Reshaping a helical minibinder against a MoaD/ThiS family protein

The starting design is an 84-residue minibinder with three helices, laid against a MoaD/ThiS family protein from a Candidatus Bathyarchaeota archaeon.

Target sequence: MKVTVELLGFLADLAKGKSRFKMEIEAERPTVLTAVKVLGERFGLELERNLVENLYGEVRKAVLILLNGVEVSVLSGLETPIGEGDKITFIPISSGG

Starting design: NNNSAEDAEEAAYMAGLSSYERQYYKLQKTAPSLTRQIKDLKVELEAVRNSGSGDKAKAADIERKISILENLLQMIFDTIKAMQ

Binder helices 2 and 3 cover a largely nonpolar strand surface that includes the target's Leu64, Leu66, Ile91 and Ile93, and reach its Glu71 and Val74. On helix 1, the binder's Asp7 and Glu10 form salt bridges with target Lys87. All structures here are predicted, and every effect on binding is a computational judgment of the modelled interface, with nothing measured. Each design is compared with the baseline, the best design so far.

The first design carries S19Y+L69R+L72K, and computed binding goes down. Binder Tyr19 reaches much further than serine, hydrogen bonding to target Asp13, and Lys72 pairs with target Glu71. However, Arg69 gives up the leucine's packing against target Glu71 and Val74, and the helix 1 salt bridges vanish. The new polar contacts apparently do not repay these losses.

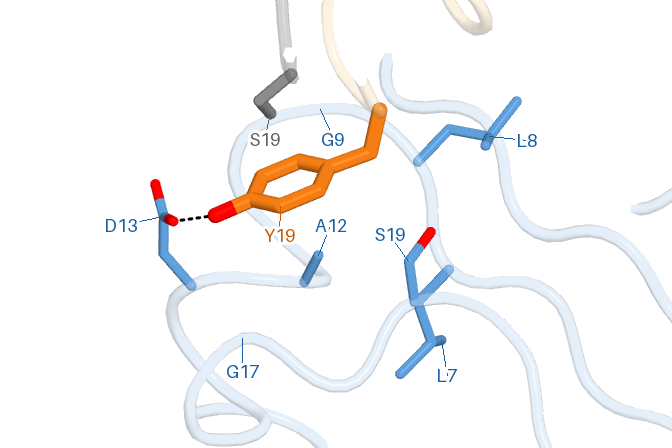
S19Y near target Gly9, Ala12 and Asp13, with the old side chain gray, the new one orange and target residues blue. Throughout, dashed lines are the polar contacts of just the one model drawn; some don't hold up in repeat predictions, and the text doesn't count them.

With R22H+Q37Y, the modelled interface deteriorates. Binder Gln37 hydrogen bonded to the backbone of target Gly69 and Glu71, whereas tyrosine only rests against target Val74. Although His22 gains contact with target Leu8, the binder shifts and loses its Lys87 salt bridges. The glutamine's amide may help hold the pose.

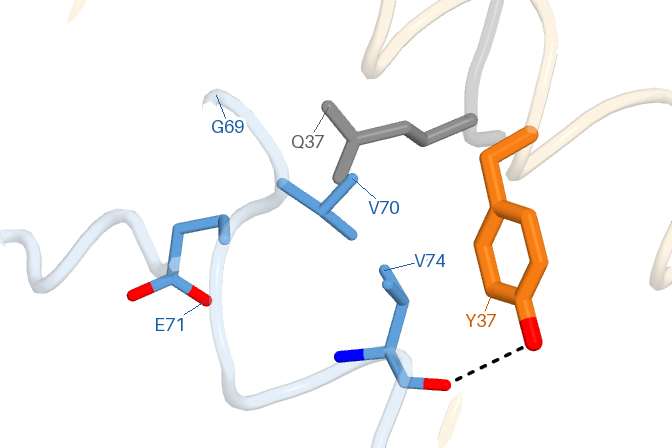
Q37Y with target Gly69, Val70, Glu71 and Val74.

N2A+Q23H is expected to help. Binder position 2 has no steady target contact before or after. His23 keeps the glutamine's contact with target Gly9 and its hydrogen bond to the Pro92 backbone, and also lies against Pro92. A flat, polar ring suits both jobs, making histidine the likelier contributor. Both mutations enter the baseline.

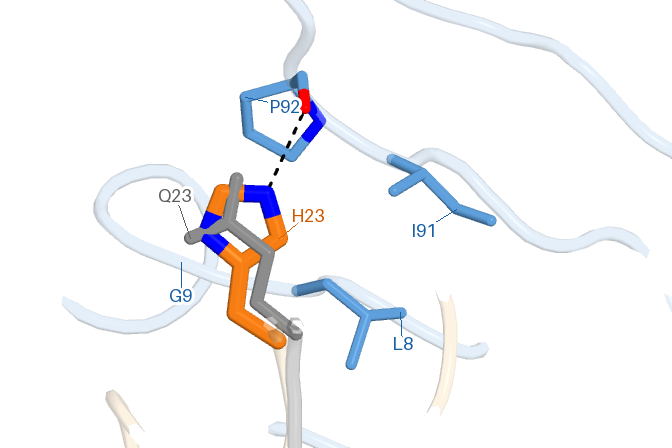
Q23H beside target Gly9 and Pro92.

Computed binding goes down sharply with R22H+L72A. Binder Leu72 sat against target Leu64 and Glu71, but alanine only grazes the surface, and neighboring Ile76 also loses Leu64. His22 again meets target Leu8. Shortening the leucine probably leaves a gap over the nonpolar patch.

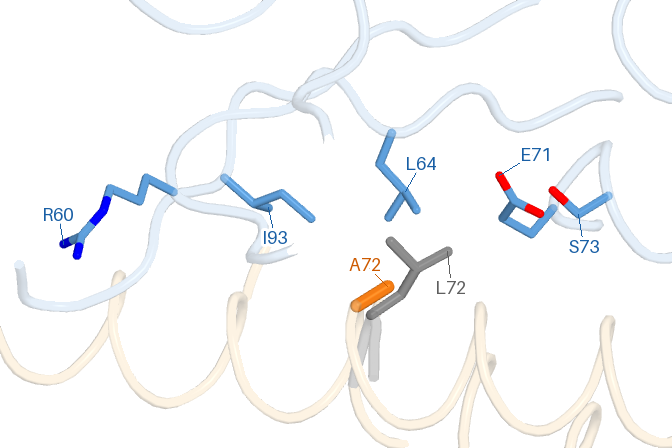
L72A with target Leu64, Glu71 and Ile93.

A11D+I68E+L69Y is expected to hurt considerably. Binder Asp11 forms salt bridges with target Arg20 and Lys87, but sits near the like-charged Glu6, and binder Glu10 loses Lys87. Glu68, like the isoleucine, only brushes target Ser73. Tyr69 bonds to the target's Glu71 backbone while binder Gln37 loses its bond to Gly69. These exchanges do not clearly explain so large a drop.

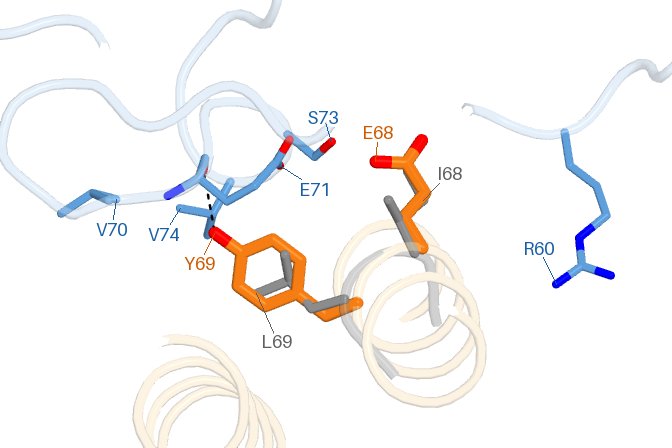
L69Y and I68E near target Glu71, Ser73 and Val74.

Under R22H+T30D+M75F, the modelled interface deteriorates so badly that the binder cannot be placed reliably. Binder Arg22 was peripheral, but Thr30 touched target Leu66 and Met75 lay along Lys61 and Ile93. A charge beside leucine, or a rigid ring replacing flexible methionine, could each be responsible.

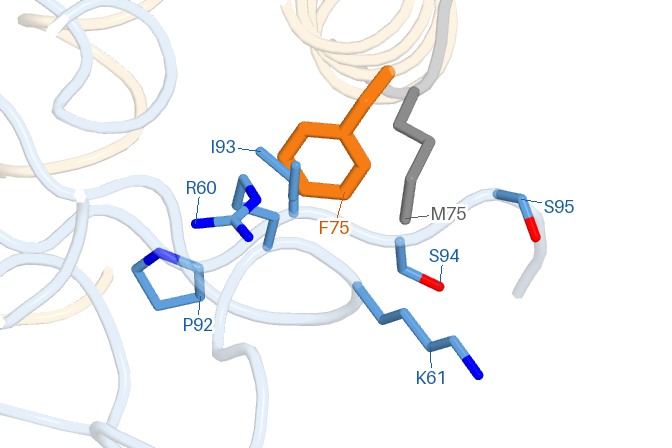
M75F superimposed on the baseline pose, near target Lys61 and Ile93.

Next comes Q37E+K65I+I76Q, and computed binding goes down steeply, leaving no dependable pose. Glutamate at binder position 37 cannot donate hydrogen bonds as glutamine can, and would bring negative charge toward target Glu71. The other mutations alter contacts with target Val74 and Leu64, so the cause remains open.

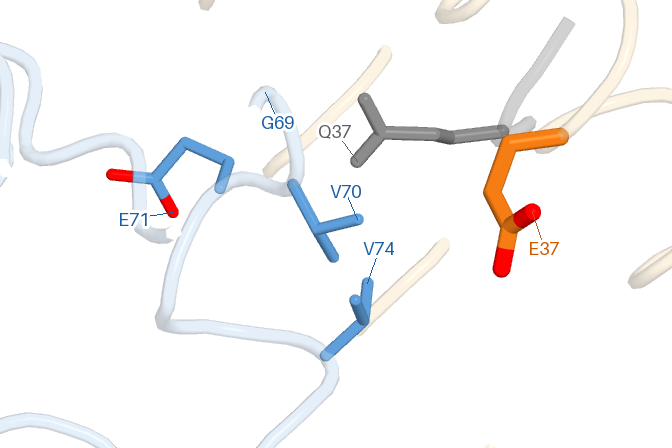
Q37E superimposed on the baseline pose, near target Gly69, Val70 and Glu71.

With A5P+S19R+I76T, the modelled interface improves. Binder Ser19 hardly reached target Gly9, whereas arginine extends along Gly9 and Ala12 to form a salt bridge with Asp13. Position 5 stays clear of the target. Thr76 only skims target Leu64, but binder Leu34 now contacts it. The salt bridge is the most plausible gain, though it is not isolated, and all three mutations join the baseline.

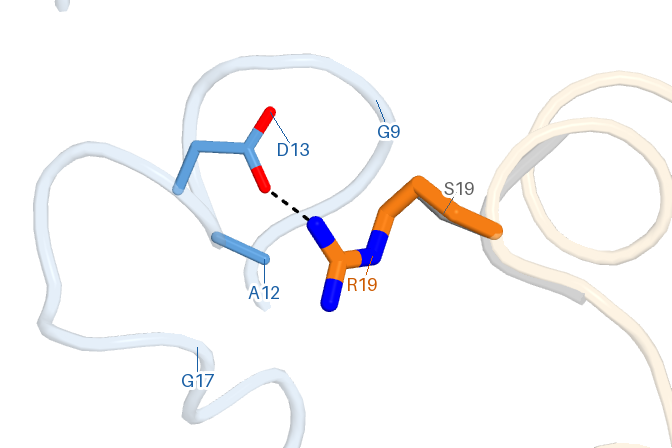
S19R with target Gly9, Ala12 and Asp13.

L34A+K65E+L72E is expected to hurt severely, and no trustworthy placement emerges. Both binder leucines covered target Leu64 and Glu71. One now shrinks, while the other becomes an acid that would face Glu71, probably an unfavorable pairing. Binder Lys65, which hydrogen bonded to the target's Val74 backbone, is replaced as well.

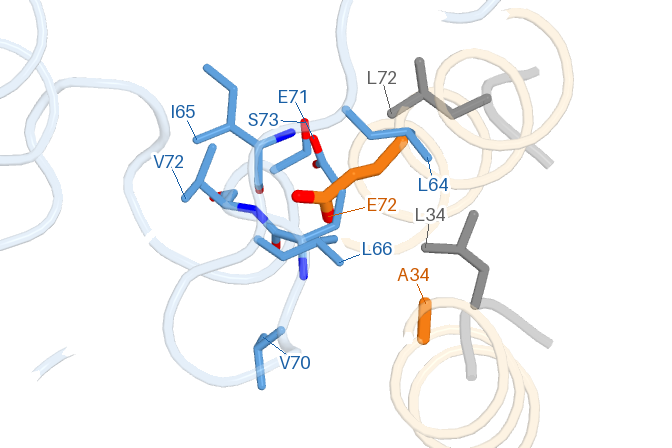
L72E and L34A superimposed on the baseline pose, around target Leu64 and Glu71.

D7E+H23L leaves computed binding essentially unchanged, so the baseline stays. Binder Glu7 keeps the salt bridge to target Lys87 but drops one to Arg20. Leu23 still covers target Gly9 and Pro92, without histidine's hydrogen bond. This suggests that covering the spot matters more than the bond.

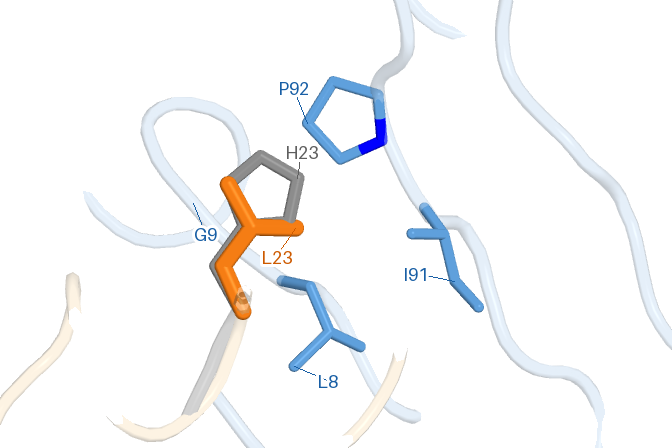
H23L beside target Gly9 and Pro92.

For E10R+R22G+T79V, computed binding goes down. Reversing the charge at binder position 10 removes its salt bridge to target Lys87, and Gly22 gives up little direct contact. Val79 still touches target Ile93 but lacks threonine's hydroxyl, and the hydrogen bond to the Ser94 backbone goes. Either polar loss could matter.

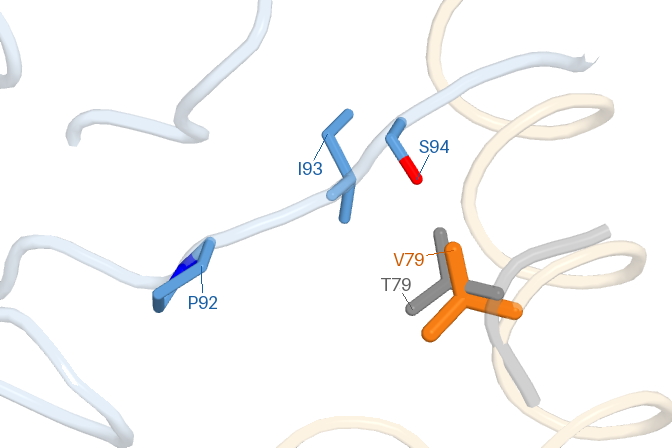
T79V near target Ile93 and Ser94.

The modelled interface deteriorates drastically with R19Y+L27F+L72I, and the binder's position becomes uncertain. Tyrosine cannot reproduce binder Arg19's salt bridge to target Asp13. Phe27 adds bulk where leucine met target Ile91, and Ile72 moves the side-chain branch nearer the backbone. Shape may matter as much as hydrophobicity here, but the effects cannot be separated.

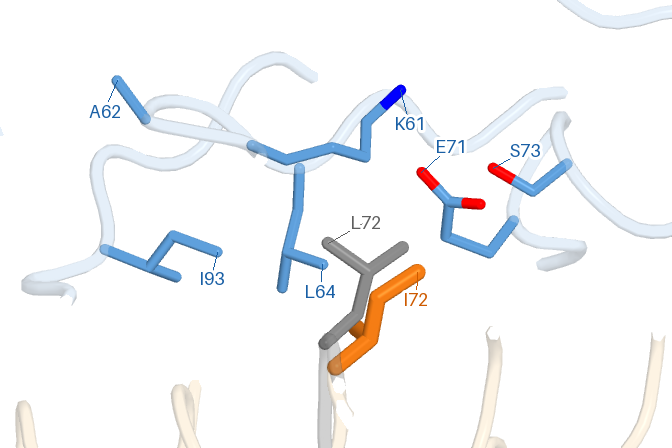
L72I superimposed on the baseline pose, near target Leu64 and Glu71.

E9A+H23Y+L34F is expected to hurt. Binder position 9 stays off the interface. Tyr23 retains histidine's contacts and adds target Ile91, while Phe34 adds target Leu66. Yet binder Thr30 loses Leu66, and Gln37 loses Val70 and its bond to Glu71. The larger rings may be displacing useful neighbors.

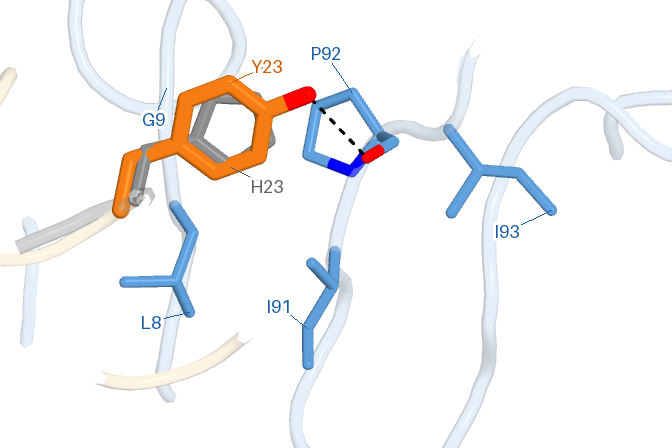
H23Y with target Gly9, Ile91 and Pro92.

D7L+K26F+M75Y makes computed binding go down a long way. Binder Leu7 abandons the aspartate's salt bridges to target Arg20 and Lys87. Phe26 still touches target Leu8 and Ile91 but cannot pair with Glu6 as lysine did. Tyr75 meets only target Ile93, whereas methionine also reached Arg60, Lys61, Ser94 and Ser95. Both charge pairing and fit appear to suffer.

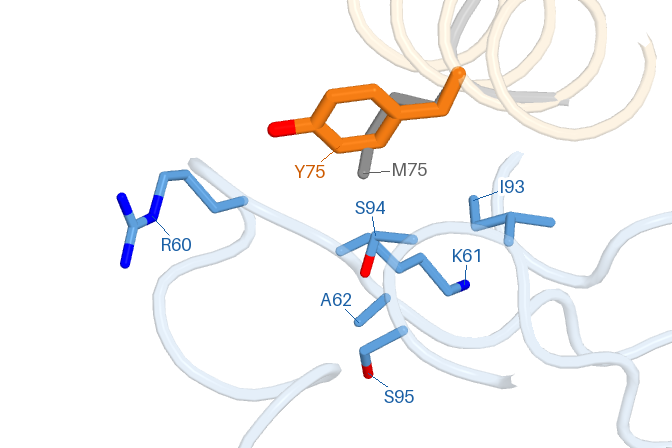
M75Y with target Arg60, Lys61, Ile93, Ser94 and Ser95.

With E10K+R22H+L72N, the modelled interface deteriorates greatly and the binder shifts. Its Lys10 loses the glutamate's link to target Lys87, and His22 makes no lasting contact. Asn72 leaves target Leu64 and scarcely reaches Glu71. A short polar side chain is probably a poor substitute for leucine on this surface.

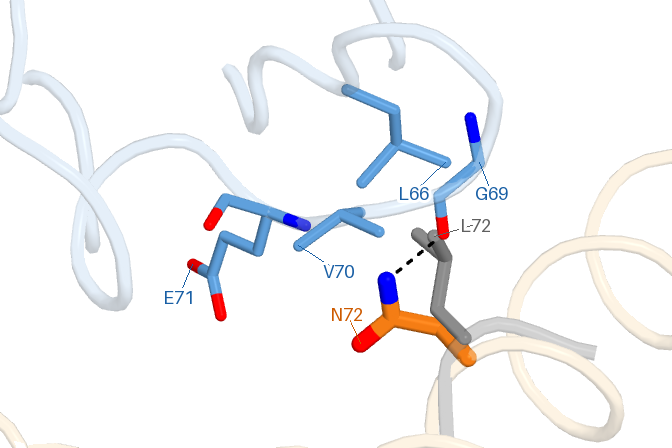
L72N with the earlier binder superimposed on the new pose, near target Leu66, Val70 and Glu71.

H23S+T79A is expected to hurt. Binder Ser23 hydrogen bonds to the backbone of target Gly9 but no longer covers Pro92. Ala79 keeps target Ile93 and loses the bond to Ser94, while binder Met75 and Asp78 also lose nearby contacts. The smaller side chains seem to loosen the grip along this strand.

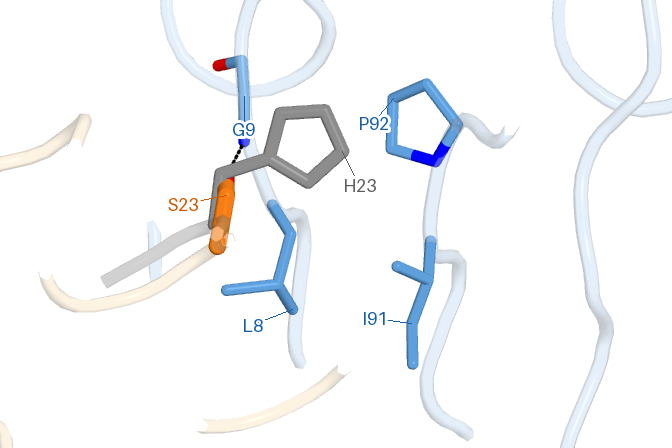
H23S beside target Gly9 and Pro92.

The best design overall carries N2A+A5P+S19R+Q23H+I76T. Its interface is predicted with confidence, and its computed binding is far better than that of the start.

Final design: NANSPEDAEEAAYMAGLSRYERHYYKLQKTAPSLTRQIKDLKVELEAVRNSGSGDKAKAADIERKISILENLLQMTFDTIKAMQ

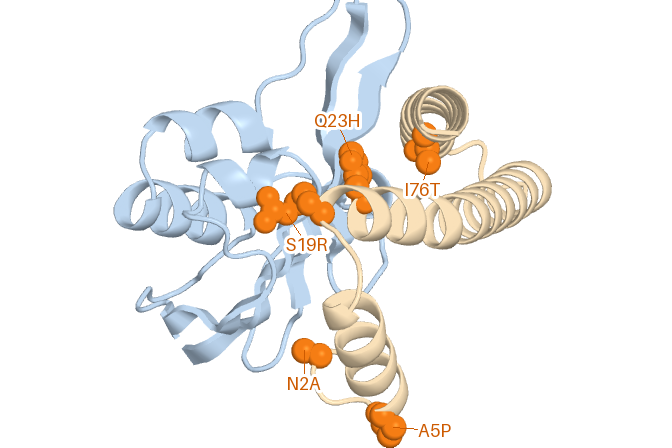
The final complex, with the target pale blue, the binder pale orange and side chains that differ from the start as orange spheres.

The predictions favor a closely fitted nonpolar center. Binder Leu34 and Leu72 cover target Leu64, Leu27 and Thr30 meet Ile91 and Leu66, and flexible Met75 lies along Ile93. Every design replacing Leu72 fares worse, although always alongside other mutations. At binder position 23, the predictions favor a medium-sized side chain, histidine or leucine, over target Gly9 and Pro92.

Around that center, they favor complementary charges: binder Arg19 for target Asp13, Lys26 for Glu6, and acids at positions 7 and 10 for Lys87. Binder Gln37 and Thr79 supply hydrogen bonds to the target's backbone and appear worth keeping. The models argue against shrinking central side chains or giving them a charge, reversing the helix 1 charges, and adding large aromatic rings merely to touch more surface. Since the mutations come in groups, each single-position preference remains an inference.